Antibody substitutions against a DUF4019 protein

The target was a DUF4019 domain-containing protein from Desulfomicrobium orale, possibly a single domain of it. Its site spanned a helical edge, a loop containing two prolines, and a sheet with hydrophobic and charged side chains.

The target sequence was: MFLFSFAHSEQKTNDMQIFTANEWLFLIDNGEYGKSWERTSAYFKEAVTEQSWILTLNGFRKPLGKVIQRRMDKMEQVDSLPGAPDGKYTVVTFSTTFEKKEAAIETLTFVLDKDKTWKAAGYFVK

The starting antibody Fv was: VH: QVQLVQSGAEVKKPGASVKVSCKASGYNILYHWTGWFRQAPGQGLEWIGDIIPKRGSINYNEIFKGKATMTADTSTNTAYMELSSLRSEDTAVYYCSRHTFFFHFTYWGQGTLVTVSS VL: DIQMTQRPDSLSASVGDRVTMSCKSSQSLEHKPIQIELLTWYQQKPGQPPKLLIYWADTNGSGVPDRFSGSGSGTDFTFTISSLQPEDIATYYCQNWQKKRITFGQGTKVEIK

Predicted starting complex, target first:
Amino acid sequence: MFLFSFAHSEQKTNDMQIFTANEWLFLIDNGEYGKSWERTSAYFKEAVTEQSWILTLNGFRKPLGKVIQRRMDKMEQVDSLPGAPDGKYTVVTFSTTFEKKEAAIETLTFVLDKDKTWKAAGYFVK
Amino acid sequence: QVQLVQSGAEVKKPGASVKVSCKASGYNILYHWTGWFRQAPGQGLEWIGDIIPKRGSINYNEIFKGKATMTADTSTNTAYMELSSLRSEDTAVYYCSRHTFFFHFTYWGQGTLVTVSS
Amino acid sequence: DIQMTQRPDSLSASVGDRVTMSCKSSQSLEHKPIQIELLTWYQQKPGQPPKLLIYWADTNGSGVPDRFSGSGSGTDFTFTISSLQPEDIATYYCQNWQKKRITFGQGTKVEIK
């Protein structure tokens, strides 16, 4: 009884995080880099200016072109990330083909912010 | 635009202390790891420790525990590293550096030569 | 503590040569959740602070020429200069981060001729 309710609650939480990740990717895919910065955590906004974020995405993401195909590989929760404050993080990885990069891995990170909502905390492509 | 400017060279006697400063501009040190390193003449790089003021987190290389003290003054955007009980083998160039998110050090201070001689 | 071993300690090569050096760690440097290697390459010229060239084992820093490249994973990493230039005379260091500790390799000194 309790185990079923716990498993169901975990599924609903995962669905919200997947939705949040896809919504953020939609902003990035459409070049809405300023809006993507607005979705970041308070700590991220204090550490990274909107202008710096826009320049960063113009540098590495924009040249990759449009997304041809994207599949979520994994979602994992961790208590820390390299170089970031300790906290509750969700890491979402996608296998993605871009116009200019055929075998990419997109990594998104989200942190549980002070208002208890998940905020974007990082994005990179390998 | 990001810049780290360190205090000038120092000559010290054995047993003294030295405090090296690292003034940051172009960012707020409160939110970033500041790493401290040294390099003895003709030798490689040695990590002393790092500090992030926002969390009050400090990591020391084991060999520097009790010898090095790292602090930060966020009101002046300046990090400090103090070495105590100086010995001749502490003669080195001391560097500060800022981590980026994943522990790669893109921005380095110009270095501070500390010479310990009798 | 993670041990970092670079090979060779020094090398001499002619301008235009391909130069390769290795860095081996005593433990894996892979951060599995975010799928990156926590391995960085620095260049240091005499009298200067280190300069970041490569991060995440294989990604060039901003403004770093394409002749510099990195590869490898886990415990074995390679740094390559595809065509050595006179300004590339320096000592090259690999650096790791693991369990809140930072270790450098001993360096590889690169000279012309």
């Amino acid at each position: 009884m309790f185990l079923f309710s716990f498993a169901h609650s975990e599924q609903k939480t995962n669905d919200m995080q997947i939705f949040t990740a896809n919504e953020w990717l939609f902003l990035i895919d459409n070049g809405e880099y300023g809006k993507s910065w607005e979705r970041t955590s308070a700590y991220f906004k204090e550490a990274v200016t909107e202008q710096s974020w826009i320049l960063t995405l113009n540098g590495f993401r924009k040249p990759l072109g449009k997304v041809i195909q994207r599949r979520m590989d994994k979602m994992e929760q961790v208590d820390s990330l390299p170089g970031a404050p300790d906290g509750k993080y969700t890491v979402v990885t996608f296998s993605t083909t871009f116009e200019k990069k055929e075998a990419a891995i997109e990594t998104l990170t989200f942190v549980l912010d002070k208002d208890k909502t998940w905020k974007a905390a990082g994005y990179f492509v390998k | 635009q990001v810049q780290l400017v360190q205090s000038g060279a120092e000559v010290k006697k054995p047993g003294a202390s030295v405090k090296v400063s690292c003034k940051a501009s172009g960012y707020n040190i409160l939110y970033h790891w500041t790493g401290w390193f040294r390099q003895a003449p003709g030798q490689g790089l040695e990590w002393i420790g790092d500090i992030i003021p926002k969390r009050g987190s400090i990591n020391y290389n084991e060999i520097f525990k009790g010898k090095a003290t790292m602090t930060a003054d966020t009101s002046t955007n300046t990090a400090y590293m103090e070495l105590s009980s100086l010995r001749s083998e502490d003669t080195a160039v001391y560097y500060c550096s800022r981590h980026t998110f994943f522990f790669h050090f893109t921005y380095w201070g110009q270095g501070t030569l500390v010479t310990v001689s009798s | 503590d993670i041990q970092m071993t670079q090979r060779p300690d020094s090398l001499s090569a002619s301008v235009g040569d391909r130069v390769t050096m290795s860095c081996k760690s005593s433990q894996s440097l892979e951060h599995k959740p975010i799928q990156i290697e926590l391995l960085t390459w620095y260049q240091q010229k005499p009298g200067q602070p280190p300069k970041l060239l490569i991060y995440w084992a294989d990604t060039n820093g901003s403004g770093v020429p394409d002749r510099f490249s990195g590869s490898g994973s886990g415990t074995d990493f390679t740094f390559t200069i595809s065509s050595l230039q006179p300004e590339d005379i320096a000592t090259y260091y690999c650096q790791n981060w693991q369990k809140k500790r930072i270790t450098f390799g001993q360096g590889t000194k690169v000279e012309i001729k």

All structures and binding outcomes here were predicted by a computer model, and none was measured. Numbering runs sequentially along each chain rather than by an antibody scheme. Each variant was built on the running best and compared with it.

1. The first variant combined heavy-chain p.Tyr31Trp with light-chain p.Pro33Phe. The tyrosine had made a backbone hydrogen bond to target Tyr43 and touched Glu46 and Ala47, while the proline had rested on target Glu76 and Val78. Computed binding went down sharply. The model could not place the antibody with confidence, so there were no new contacts to interpret. Either larger ring may have crowded the interface.

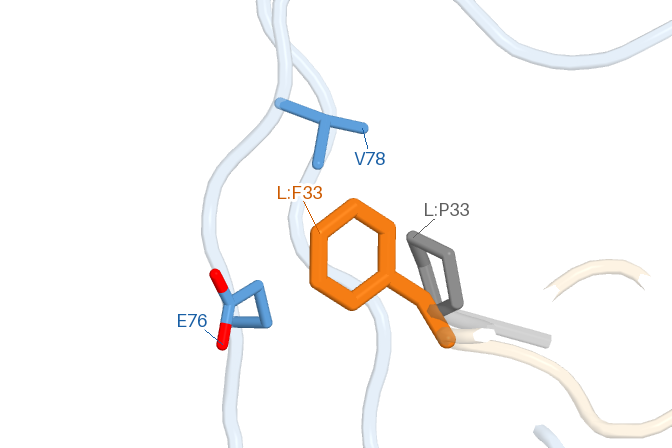
Light-chain p.Pro33Phe is shown with target Glu76 and Val78, with the old side chain gray, the new one orange and target residues blue. Here and below, any dashes link polar atoms that lie close in one sampled model; the text counts only contacts that most of the models share.

2. Next came heavy-chain p.Arg55Tyr with light-chain p.Trp97Tyr. The arginine had lain against target Pro85, and the tryptophan against target Pro82. The pair was computed to be favorable and became the running best. Heavy-chain Tyr55 reached both target Tyr43 and Pro85, light-chain Tyr97 kept the Pro82 contact, and heavy-chain His32 gained a hydrogen bond to the backbone of target Ala47. An aromatic ring bridging helix and loop plausibly helped, although neither substitution was tested alone.

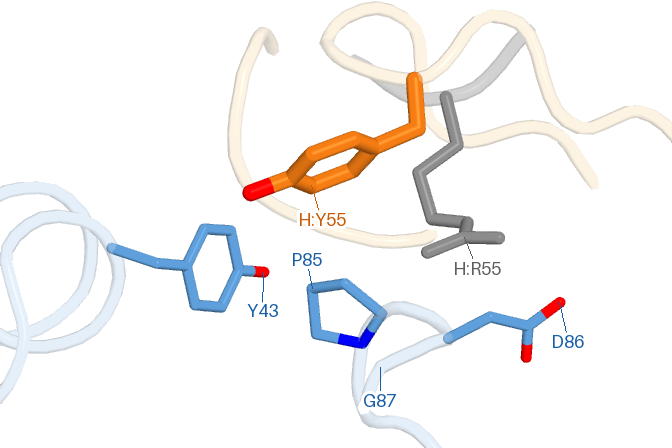
Heavy-chain p.Arg55Tyr is shown with target Tyr43, Pro85 and Asp86.

3. Light-chain p.Ile36Arg/p.Tyr97Ser replaced residues that had touched target Phe124 and Pro82, respectively. This variant was less likely to bind, by the model. Arg36 sat against the similarly charged target Lys126, and Ser97 found no lasting contact. Light-chain Lys99 gained bonds to target Ala84 and Asp86, but heavy-chain Tyr31 and His32 lost their hydrogen bonds to the helix. Charge repulsion and lost packing were both possible causes.

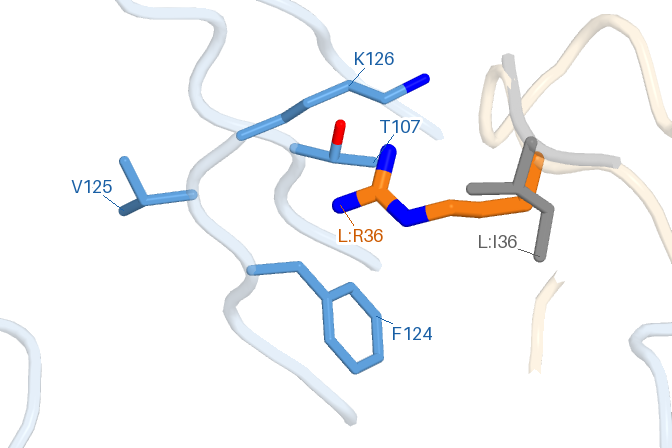
Light-chain p.Ile36Arg is shown with target Phe124 and Lys126.

4. Heavy-chain p.Phe102Trp was paired with light-chain p.Pro33Ala. The phenylalanine had contacted target Pro82 and Phe124, and the proline target Glu76 and Val78. Computed binding held about level, and the running best stayed. Trp102 kept only the Phe124 contact, while Ala33 merely grazed the sheet. The proline's packing may have been dispensable, unless the two changes offset each other.

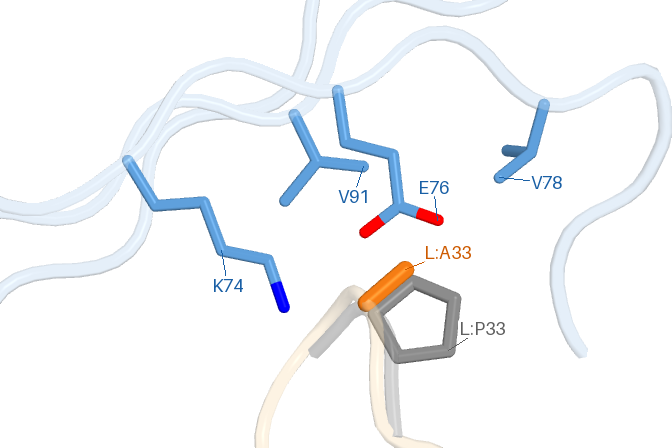
Light-chain p.Pro33Ala is shown with target Glu76, Val78 and Val91.

5. In heavy-chain p.His32Tyr/p.Phe101Tyr, the histidine had touched target Ala47 and hydrogen-bonded to its backbone, and the phenylalanine had lain against target Tyr43, Gly83 and Ala84. The substitutions were expected to reduce affinity. Tyr32 kept the hydrogen bond but lost the packing, and Tyr101 kept the same neighbors. Burying a hydroxyl may have carried a cost, but such similar contacts explained little.

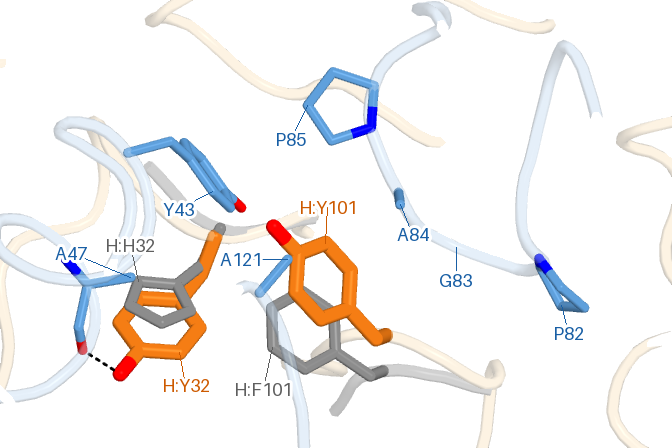
Heavy-chain p.His32Tyr/p.Phe101Tyr is shown with target Tyr43, Ala47, Gly83 and Ala84.

6. Light-chain p.Lys32Arg/p.Leu38Ile changed a lysine that had brushed target Lys74 and a leucine that had rested on target Pro82. The result was computed to be strongly unfavorable. Arg32 had no stable partner, and Ile38 still met Pro82. The contacts did not account for so large a drop, though isoleucine, which branches nearer the backbone, might have shifted the antibody loop.

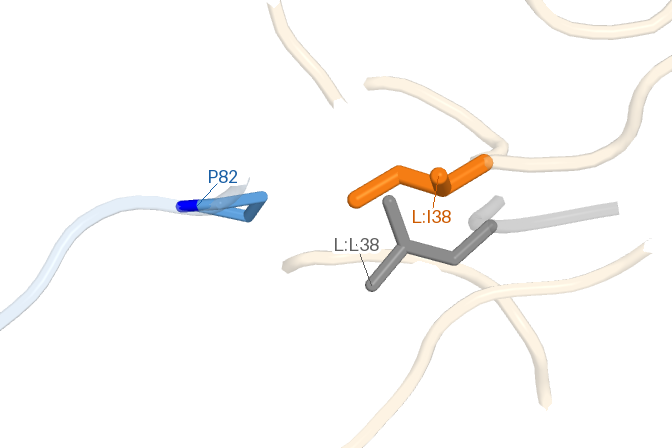
Light-chain p.Leu38Ile is shown with target Pro82.

7. Heavy-chain p.Tyr31Phe/p.Phe101Trp altered the tyrosine at target Tyr43, Glu46 and Ala47, and the phenylalanine at target Tyr43, Gly83 and Ala84. By the model, the variant was about as likely to bind, and it was not kept. Phe31 touched only Glu46, while Trp101 settled against target Phe44. The new aromatic contact may have made up for those lost.

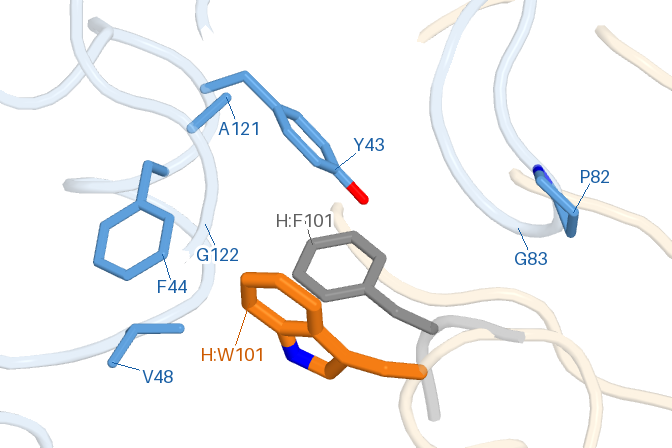
Heavy-chain p.Phe101Trp is shown with target Tyr43, Phe44 and Gly83.

8. Heavy-chain p.Phe102Leu came with light-chain p.Lys32Gln. The phenylalanine had contacted target Pro82 and Phe124, whereas the lysine had scarcely reached target Lys74. Computed binding went down steeply. Leu102 kept both partners, and Gln32 made a backbone hydrogen bond to Lys74. However, light-chain Ile34 traded target Thr107 for Leu81, and light-chain Ile36 lost target Phe124. Either substitution could have disturbed how that light-chain loop sat on the sheet.

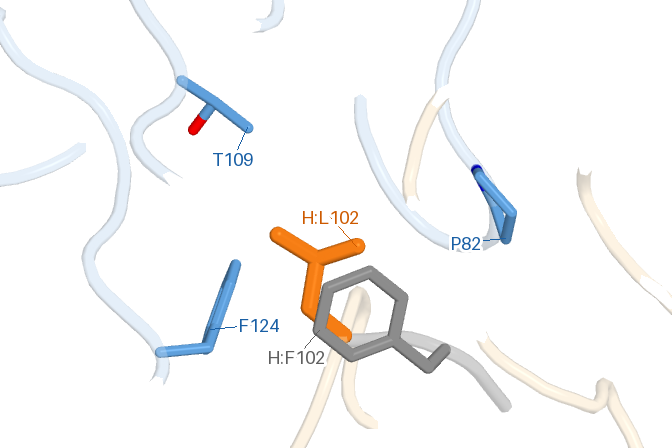
Heavy-chain p.Phe102Leu is shown with target Pro82, Thr109 and Phe124.

9. Light-chain p.Pro33Ala/p.Ile34Leu replaced the proline on target Glu76 and Val78 and the isoleucine on target Pro82, Val91 and Thr107. The pair was expected to enhance affinity and was carried forward. Ala33 made only glancing contacts, while Leu34 nestled among target Leu81, Pro82, Val91 and Phe124. Leucine's shape probably suited this hydrophobic cluster, though removing the neighboring proline may have helped it settle there.

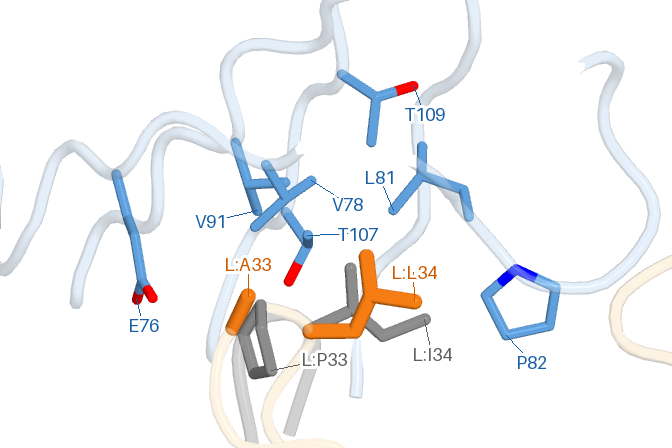
Light-chain p.Pro33Ala/p.Ile34Leu is shown with target Val78, Leu81, Pro82 and Val91.

10. In light-chain p.Gln35Asp/p.Thr59Arg, both old residues had lightly touched target Lys126, and the glutamine had also skimmed target Thr93 and Ile105. The variant was computed to be unfavorable. Asp35 formed a salt bridge and a backbone hydrogen bond with Lys126, while Arg59 only brushed the target. Meanwhile, light-chain Asp58 and Trp56 lost their hold on Lys126, and heavy-chain Phe102 left target Pro82. The new salt bridge apparently displaced an existing one, and contacts gained elsewhere did not compensate.

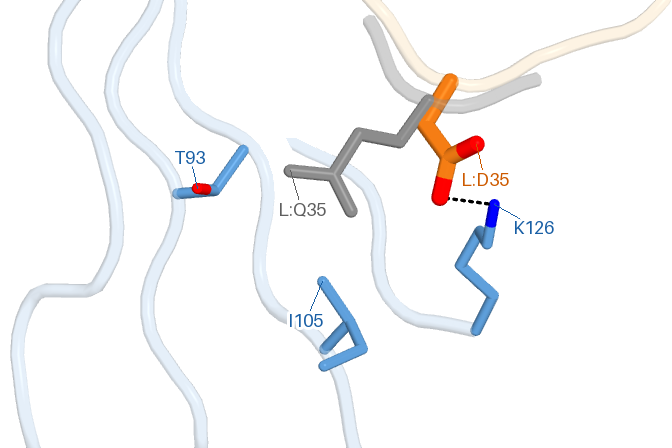
Light-chain p.Gln35Asp is shown with target Thr93, Ile105 and Lys126.

11. Heavy-chain p.Ile52Leu was combined with light-chain p.Gln35Arg. The isoleucine had grazed target Tyr43, and the glutamine target Thr93, Ile105 and Lys126. Computed binding went up, making this the running best. Leu52 rested on target Pro85, and Arg35 lay across Thr93 and Ile105 with a salt bridge to target Asp73. Light-chain Ala33 also closed onto target Val91. Arginine's reach to a new charged partner may have helped, as may the leucine's packing.

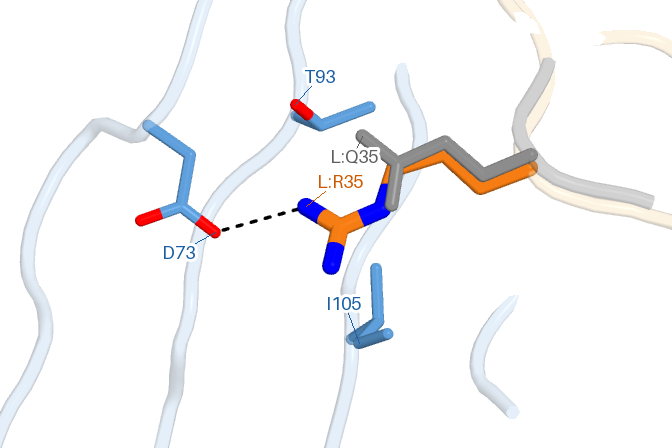
Light-chain p.Gln35Arg is shown with target Asp73, Thr93 and Ile105.

12. Heavy-chain p.Ser57Glu/p.Thr106Asp changed two residues without consistent target contacts. The pair was computed to be roughly neutral and was left behind. Glu57 touched target Pro85 and Asp86 and hydrogen-bonded to the latter's backbone, while Asp106 remained unengaged. Repulsion between the Glu57 and Asp86 carboxylates may have cancelled the gain.

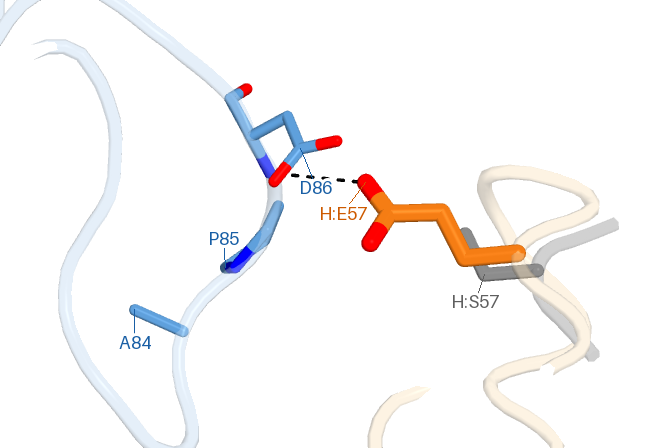
Heavy-chain p.Ser57Glu is shown with target Ala84, Pro85 and Asp86.

13. Light-chain p.Leu34Arg/p.Ile36Tyr replaced the leucine among target Leu81, Pro82, Val91 and Phe124, and the isoleucine on Phe124. This variant was far less likely to bind, by the model. Arg34 held no lasting contact, Tyr36 just reached target Thr107, and light-chain Trp56 lost target Lys126. A charge was probably ill suited to the hydrophobic cluster, although the tyrosine may have contributed too.

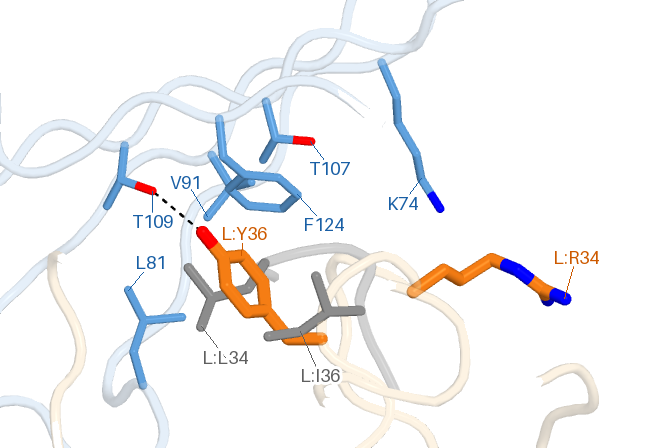
Light-chain p.Leu34Arg/p.Ile36Tyr is shown with target Leu81, Val91, Thr107 and Phe124, with the old binder laid onto the new pose.

14. In heavy-chain p.His32Trp/p.Phe102Gly, the histidine had engaged target Ala47, and the phenylalanine by now rested on target Leu81. The substitutions were expected to reduce affinity. Trp32 preserved both the packing and the hydrogen bond at Ala47, and heavy-chain Lys54 gained contact with target Tyr43, but Gly102 had no steady partner. Losing the ring seemed the likelier cause, though it was not isolated.

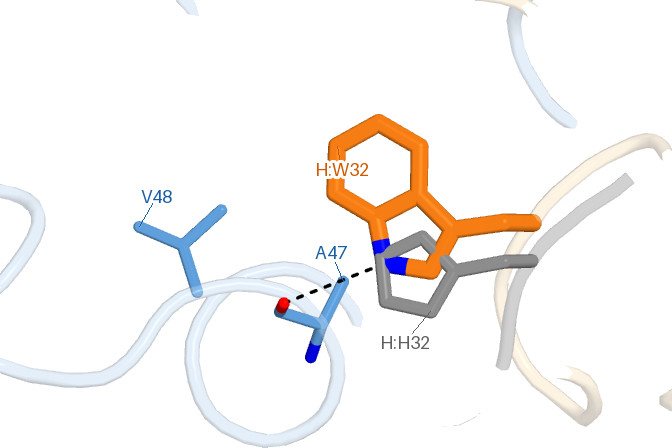
Heavy-chain p.His32Trp is shown with target Ala47 and Val48.

15. Heavy-chain p.Ile29Val/p.Ser57Glu involved two residues that had no regular contact with the target. Computed binding was essentially unchanged, and the running best stood. Val29 stayed out of contact, Glu57 again met target Pro85 and Asp86, and heavy-chain Tyr31 lost its packing against target Tyr43. Once more, like charges may have offset the hydrogen bond to the Asp86 backbone.

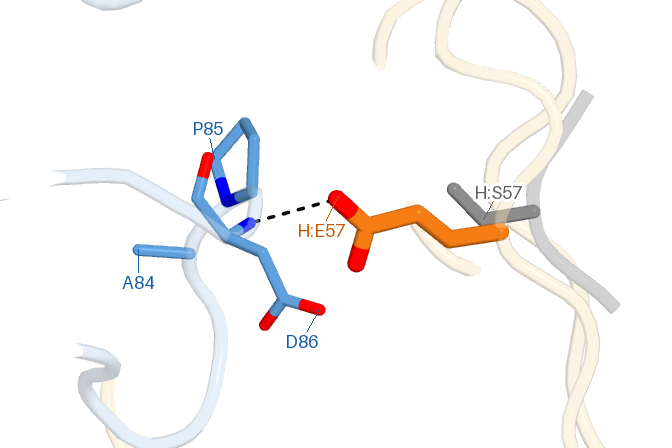
Heavy-chain p.Ser57Glu is drawn beside target Ala84, Pro85 and Asp86.

The overall best was variant 11, which carried heavy-chain p.Ile52Leu/p.Arg55Tyr and light-chain p.Pro33Ala/p.Ile34Leu/p.Gln35Arg/p.Trp97Tyr. By the model, it was far more likely to bind than the starting antibody, and its interface was predicted with confidence.

Its sequence was: VH: QVQLVQSGAEVKKPGASVKVSCKASGYNILYHWTGWFRQAPGQGLEWIGDILPKYGSINYNEIFKGKATMTADTSTNTAYMELSSLRSEDTAVYYCSRHTFFFHFTYWGQGTLVTVSS VL: DIQMTQRPDSLSASVGDRVTMSCKSSQSLEHKALRIELLTWYQQKPGQPPKLLIYWADTNGSGVPDRFSGSGSGTDFTFTISSLQPEDIATYYCQNYQKKRITFGQGTKVEIK

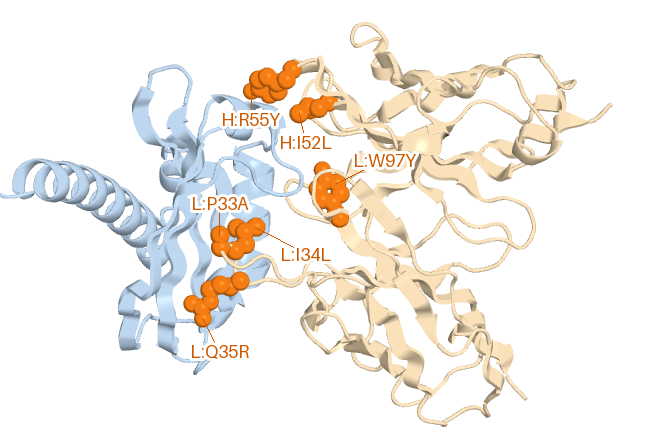
The final complex is shown with the target pale blue, the antibody pale orange and the side chains that differ from the start as orange spheres.

The predictions favored hydrophobic cover over target Leu81, Pro82, Val91 and Phe124. That came from aliphatic light-chain Leu34, Ile36 and Leu38, a small light-chain Ala33, and the rings of light-chain Trp56 and Tyr97 and heavy-chain Phe102. At target Pro85 they favored heavy-chain Leu52 and an aromatic Tyr55, while heavy-chain Tyr31 and His32 hydrogen-bonded to the helix. Each salt bridge had its own partner: light-chain Arg35, Asp58 and Lys100 met target Asp73, Lys126 and Asp86, respectively.

The predictions disfavored variants with arginine at light-chain 34 or 36, a smaller nonaromatic residue at heavy-chain 102 or light-chain 97, or a second acid competing for target Lys126. They also went against enlarging heavy-chain 31 and light-chain 33 together, against paired tyrosines at heavy-chain 32 and 101, and even against the conservative light-chain p.Lys32Arg/p.Leu38Ile. Because every variant carried two substitutions, each preference at a single position remained an inference.